Substitutions in an antibody Fv against a cytotoxin

The target is a cytotoxin from an unclassified Candidatus Omnitrophota bacterium, possibly one domain of it.

Target sequence (residues named without a prefix): MKNKKVVLSKTYEKAFARLPKEIREAAYEKIAFFLKDPSHPSLRVKKIKGTSYVWEMSVTMNYRITLQIGEDEVILRTTGTHDILRTR

Starting Fv and first reference (heavy chain H: and light chain L:, each numbered sequentially): VH: QVQLQESGPGLVAPSQSLSITCTVSGFSLTSKIVNWVRQPPGKGLEWLGMILTSGDTFYNSALKSRLSISKDNSKSQVFLKMNSLHTDDTARYYCARNLFGFLDYWGQGTTVTVSS VL: DIVLTQSPASLSASVGETVTITCRASGNISYMLAWYQQKQGKSPQLLVYYVDNLADGVPSRFSGSGSGTQYSLKINSLQPDDFGSYYCQHDVNFQFTFGGGTKLEIK

All structures and binding effects here are model predictions, and experiments might show otherwise.

Problem: H:Thr53 in CDR-H2 packs against Glu29 and hydrogen-bonds to it, and L:Tyr31 in CDR-L1 rests on Glu13 with a backbone hydrogen bond. Is predicted binding diminished in the H:Thr53Ser, L:Tyr31Ile variant?

Solution: No, it is about the same, and the reference stays. Serine lacks threonine's methyl group and loses the packing, but keeps the hydrogen bonds. L:Ile31 gives up its backbone bond and lies against Leu8 and Glu13. Small losses and gains may cancel.

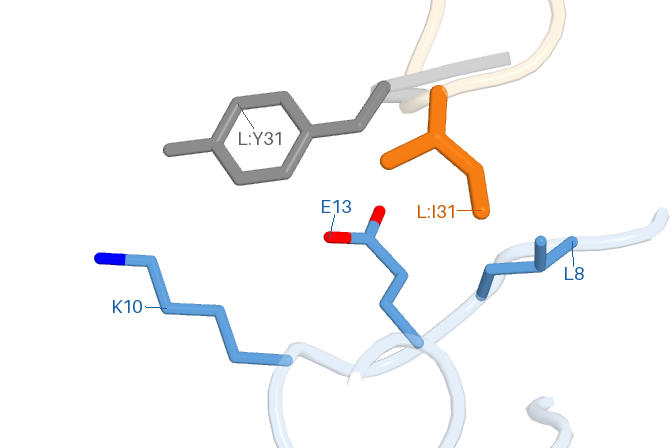
L:Tyr31Ile near Leu8, Lys10 and Glu13, with the old side chain gray, the new one orange and target residues blue. Each close-up shows one of several predicted models, with close polar atoms joined by dashes; the text follows the consensus of the predictions, so the two can differ.

Problem: H:Leu52 in CDR-H2 leans on Glu29, and H:Arg97 in CDR-H3 sits near the like-charged Lys21. If we make H:Leu52Lys and H:Arg97Glu, do we lose predicted affinity?

Solution: Yes, it falls sharply, with no reliable binding pose, and the pair is discarded. Both new charges look complementary on paper, but lysine may be costly to bury, or the arginine may support its loop. This variant cannot separate the two.

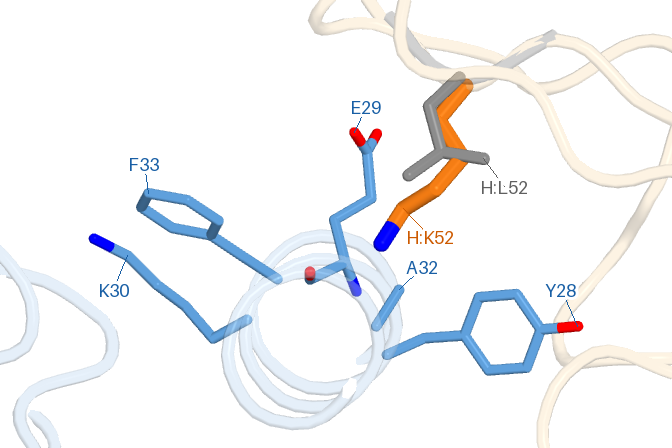
H:Leu52Lys laid onto the reference pose, near Tyr28, Glu29, Ala32 and Phe33.

Problem: With H:Leu52 against Glu29 and L:Tyr31 against Glu13, does combining H:Leu52Lys with L:Tyr31Asn make a better predicted binder?

Solution: No, a far worse one, which the model cannot place with confidence. The reference stands. H:Leu52Lys is common to both poor variants, casting suspicion on a charge at this hydrophobic position, though it is never tested alone.

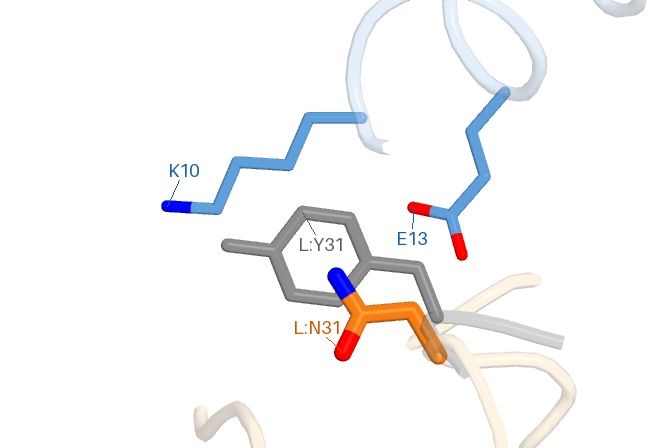
L:Tyr31Asn laid onto the reference pose, near Lys10 and Glu13.

Problem: H:Lys32 in CDR-H1 forms a salt bridge with Glu25, while H:Ser54 in CDR-H2 only grazes Glu29. Would dropping the H:Lys32His, H:Ser54Leu variant from the panel mean missing a better binder?

Solution: No, drop it; predicted binding declines. H:Leu54 reaches Phe33, but the shorter, mostly uncharged histidine hardly meets Glu25, and H:Phe100 comes away from Tyr28. The lost salt bridge is a plausible cause, although the leucine may share the blame.

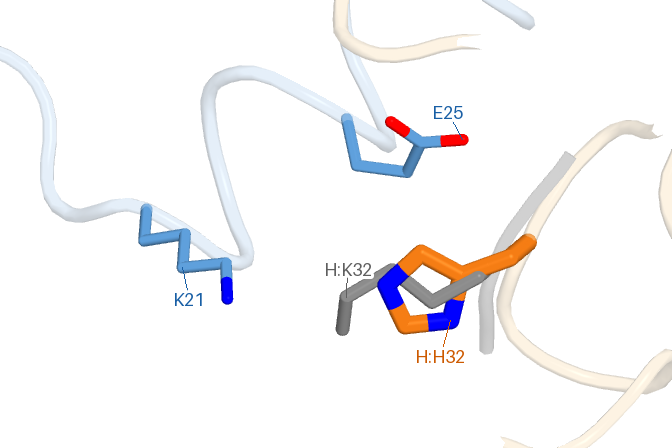
H:Lys32His near Lys21 and Glu25.

Problem: H:Asn98 in CDR-H3 just brushes Tyr28. How is the computed thermodynamic favourability of binding affected by H:Asn98Asp?

Solution: It goes down steeply, leaving no dependable pose, so asparagine stays. So faint a contact does not explain this. Aspartate is nearly the same size, which suggests that a negative charge, or the loss of the amide's hydrogen-bond donor, is poorly tolerated here.

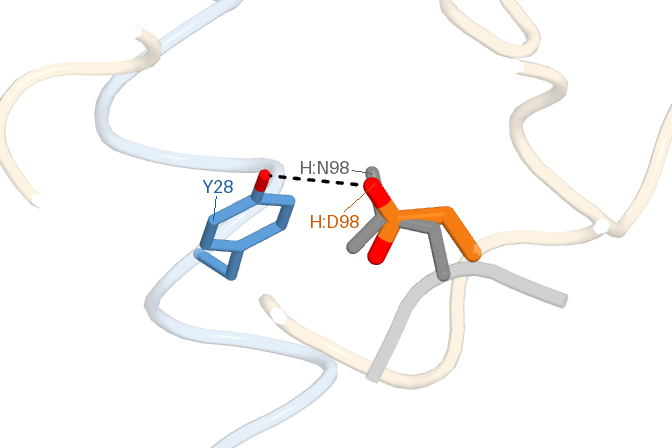
H:Asn98Asp beside Tyr28.

Problem: H:Ser54 has only its glancing contact with Glu29. Is modelled binding diminished in the H:Ser54Ala variant?

Solution: No, it is essentially unchanged, as is the reference. Alanine grazes Glu29 just as serine does, so the hydroxyl appears to contribute little.

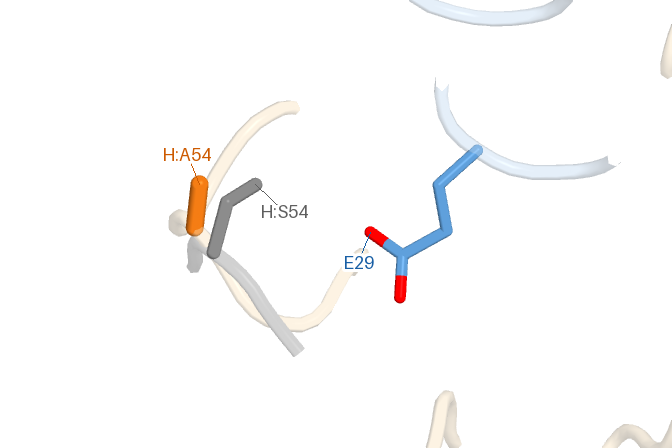
H:Ser54Ala beside Glu29.

Problem: H:Phe100 in CDR-H3 nestles against the helical residues Phe16, Arg24, Glu25 and Tyr28. If we make H:Phe100Trp, do we lose affinity?

Solution: No, we are predicted to gain it, and this variant becomes the reference. Tryptophan keeps Phe16, Arg24 and Glu25, trades Tyr28 for Lys21, and hydrogen-bonds to Glu25. Its larger ring, with a polar NH, probably suits a patch that mixes aromatic and long charged side chains.

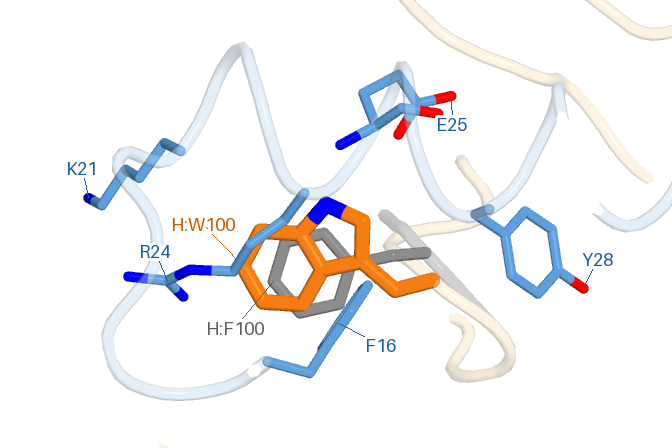
H:Phe100Trp among Phe16, Lys21, Arg24, Glu25 and Tyr28.

Problem: H:Ile33 in CDR-H1 lies against Tyr28 and Glu29, and L:Phe94 in CDR-L3 covers Tyr28, Ile31, Ala32 and Leu35. Do H:Ile33Trp and L:Phe94Val together make a better binder?

Solution: No, the prediction is much worse and offers no trustworthy pose, so neither is kept. Tryptophan may crowd the helix, valine may leave its hydrophobic face underfilled, or both.

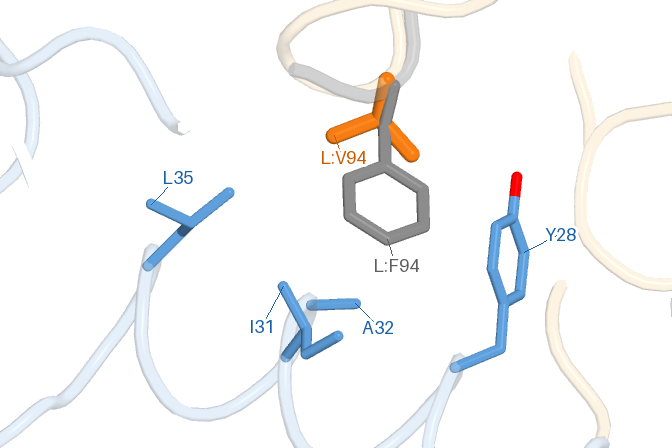
L:Phe94Val laid onto the reference pose, near Tyr28, Ile31, Ala32 and Leu35.

Problem: L:Ser30 in CDR-L1 now scarcely reaches Leu8, on a target strand. Would leaving out L:Ser30Ile mean missing a better binder?

Solution: No, leave it out; binding is predicted to weaken. Isoleucine packs against Val7 and Leu8, but L:Asn93 loses its packing on Val6. The bulkier side chain may shift how the light chain meets the strand, costing more than it adds.

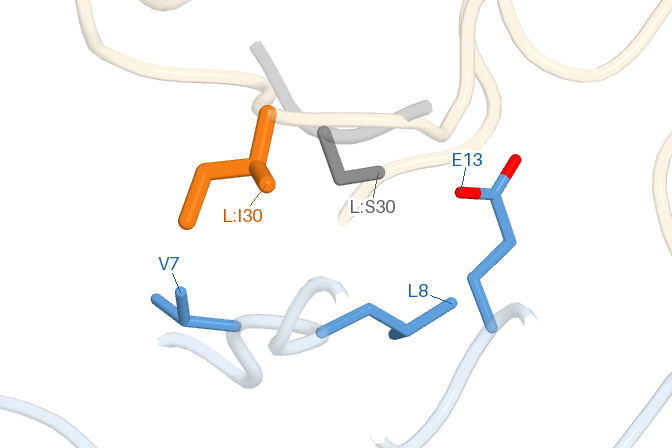
L:Ser30Ile near Val7, Leu8 and Glu13.

Problem: L:Asp91 in CDR-L3 hydrogen-bonds to Tyr28. How does L:Asp91Phe affect the computed favourability of binding?

Solution: It drops greatly, no convincing pose emerges, and aspartate is retained. Phenylalanine cannot replace the hydrogen bond with the tyrosine hydroxyl, and its ring may not fit the space.

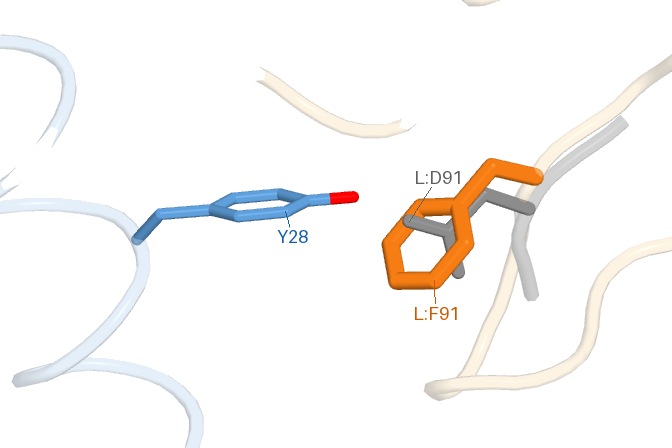
L:Asp91Phe beside Tyr28.

Problem: H:Phe58 in CDR-H2 rests on Ala32 and Lys36, and L:Tyr31 now lies against Lys10 and Glu13. Is predicted binding diminished in the H:Phe58Tyr, L:Tyr31Arg variant?

Solution: No, it is enhanced, and both substitutions enter the reference. H:Tyr58 keeps the ring's packing and adds a hydrogen bond to the backbone of Ala32, whereas L:Arg31 finds no lasting partner. Elsewhere H:Ser54 meets Phe33, H:Asp56 meets Lys36 and H:Trp100 picks up Tyr28, while H:Leu52 leaves Glu29. The added hydroxyl is an appealing explanation, but neither substitution is tested alone.

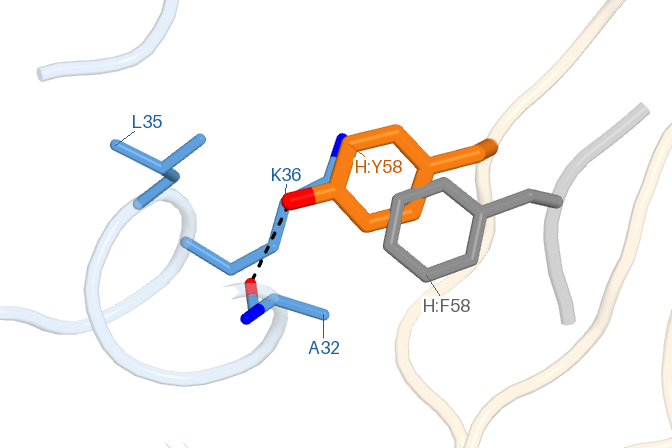
H:Phe58Tyr near Ala32, Leu35 and Lys36.

Problem: H:Asp104 in CDR-H3 makes no stable contact with the target. If we make H:Asp104Glu, do we lose affinity?

Solution: No, predicted affinity holds about level, and the reference stays. Glutamate keeps the charge and likewise stays clear of the target. H:Asn98 loses a hydrogen bond to Tyr28, at no evident net cost.

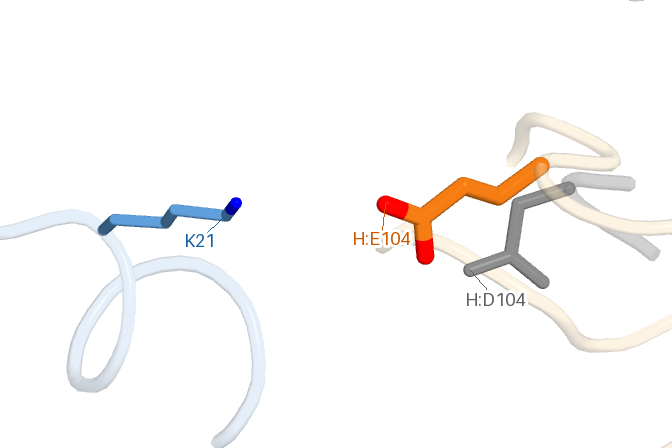
H:Asp104Glu shown with Lys21.

Problem: In the current reference, H:Asn98 hydrogen-bonds to Tyr28. Does H:Asn98Tyr make this Fv a better binder?

Solution: No, it is predicted to be far worse, with no settled pose, and is set aside. The large ring probably fits badly in place of a compact amide. Together with the aspartate result, this suggests that both size and chemistry matter here.

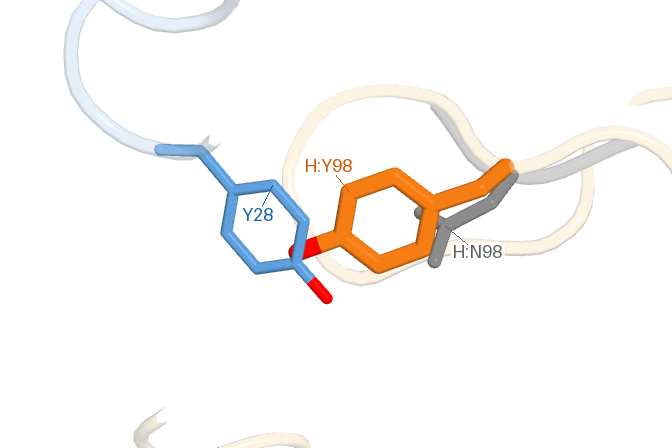
H:Asn98Tyr laid onto the reference pose, beside Tyr28.

Problem: L:Asn93 in CDR-L3 touches Lys5 and Val6 and hydrogen-bonds to the Val6 backbone. Would omitting L:Asn93Thr mean missing a better binder?

Solution: No, it is expected to bind about the same, so the reference holds. Threonine only skims Val6, and L:Ser30 loses a hydrogen bond to Glu13 as L:Arg31 moves against that residue. These contacts at the edge seem dispensable or interchangeable.

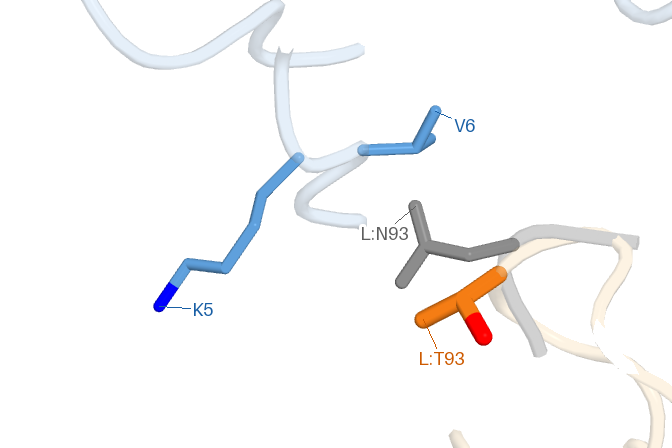
L:Asn93Thr near Lys5 and Val6.

Problem: H:Asn98 still has its hydrogen bond to Tyr28. How is the computed favourability of binding affected by H:Asn98Phe?

Solution: It goes down, though less than with tyrosine, and asparagine remains. Phenylalanine packs against Glu25 and Tyr28 without the hydrogen bond. CDR-H2 gains a salt bridge from H:Asp56 to Lys36, but loses contacts with Ala32 and Phe33 and its backbone bond to Lys36. The ring may be accommodated only by shifting the whole interface.

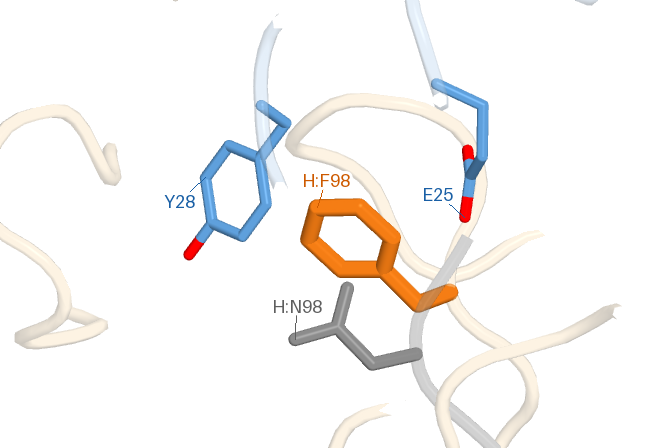
H:Asn98Phe near Glu25 and Tyr28.

Problem: H:Asp56 in CDR-H2 lies against Lys36 at the end of the helix. Is modelled binding diminished in the H:Asp56Tyr variant?

Solution: No, it is enhanced, giving a new reference. Tyrosine spans Phe33, Lys36 and the loop residue Asp37, to which it hydrogen-bonds. Its ring likely covers nonpolar surface that aspartate cannot, while its hydroxyl suits Asp37 better than another negative charge does.

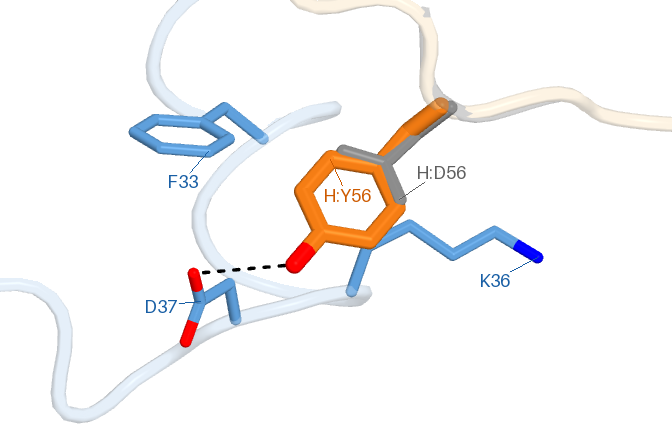
H:Asp56Tyr near Phe33, Lys36 and Asp37.

Problem: L:Phe94 sits on Tyr28, Ile31, Ala32 and Leu35. If we make L:Phe94Asp, do we lose predicted affinity?

Solution: Yes, it falls heavily, the pose becomes uncertain, and phenylalanine stays. A small charged group is probably a poor partner for this hydrophobic patch. The earlier variant containing valine here also fits a need for a large nonpolar side chain.

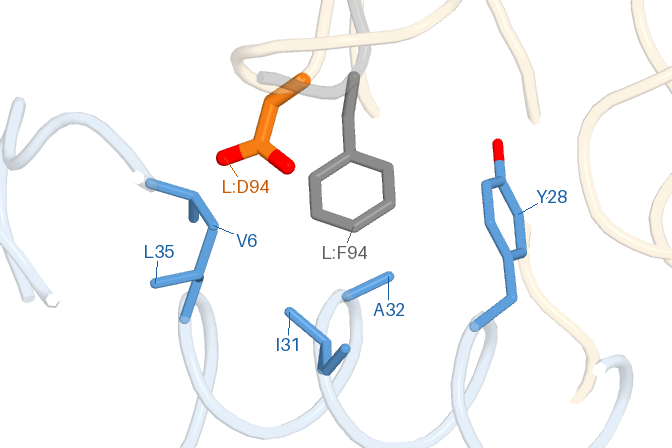
L:Phe94Asp laid onto the reference pose, near Tyr28, Ile31, Ala32 and Leu35.

The best design overall carries H:Asp56Tyr, H:Phe58Tyr, H:Phe100Trp and L:Tyr31Arg. It is predicted to bind far better than the starting Fv, with a confidently modelled interface.

Its sequence: VH: QVQLQESGPGLVAPSQSLSITCTVSGFSLTSKIVNWVRQPPGKGLEWLGMILTSGYTYYNSALKSRLSISKDNSKSQVFLKMNSLHTDDTARYYCARNLWGFLDYWGQGTTVTVSS VL: DIVLTQSPASLSASVGETVTITCRASGNISRMLAWYQQKQGKSPQLLVYYVDNLADGVPSRFSGSGSGTQYSLKINSLQPDDFGSYYCQHDVNFQFTFGGGTKLEIK

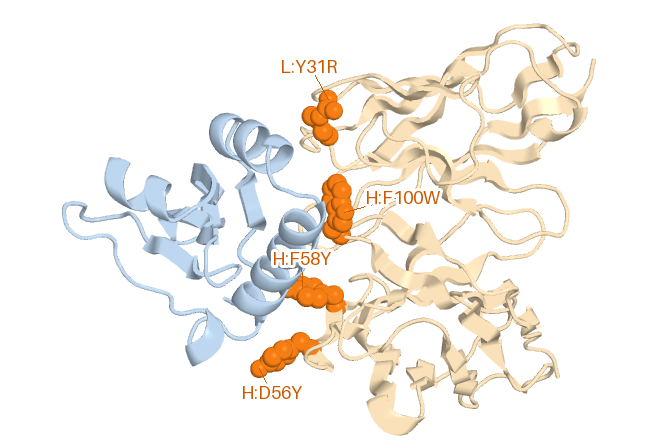
The whole final complex, with the target pale blue, the binder pale orange and side chains that differ from the start as orange spheres.

For this target, the predictions favor aromatic side chains along the helical face from Arg24 to Lys36. These are tryptophan at H:100 against Phe16, Arg24, Glu25 and Tyr28, phenylalanine at L:94 on the hydrophobic patch, and tyrosine at H:56 reaching Phe33 and Asp37. Tyrosine at H:58, bonded to the Ala32 backbone, also appears useful, though its gain comes paired with L:Tyr31Arg.

Around Tyr28, they favor keeping the compact polar partners H:Asn98 and L:Asp91. Less certain evidence supports keeping H:Lys32 for its salt bridge to Glu25, the aliphatic H:Ile33 and H:Leu52, and a hydroxyl at H:53 for Glu29. Modest changes at H:54, H:104 and L:93 make little difference, and L:31 tolerates quite different side chains.

The predictions argue against rings at H:98 or L:91, aspartate at H:98 or L:94, isoleucine at L:30 and, probably, lysine at H:52. Added bulk seems to help where it extends an existing contact without displacing its neighbours' hold on the target.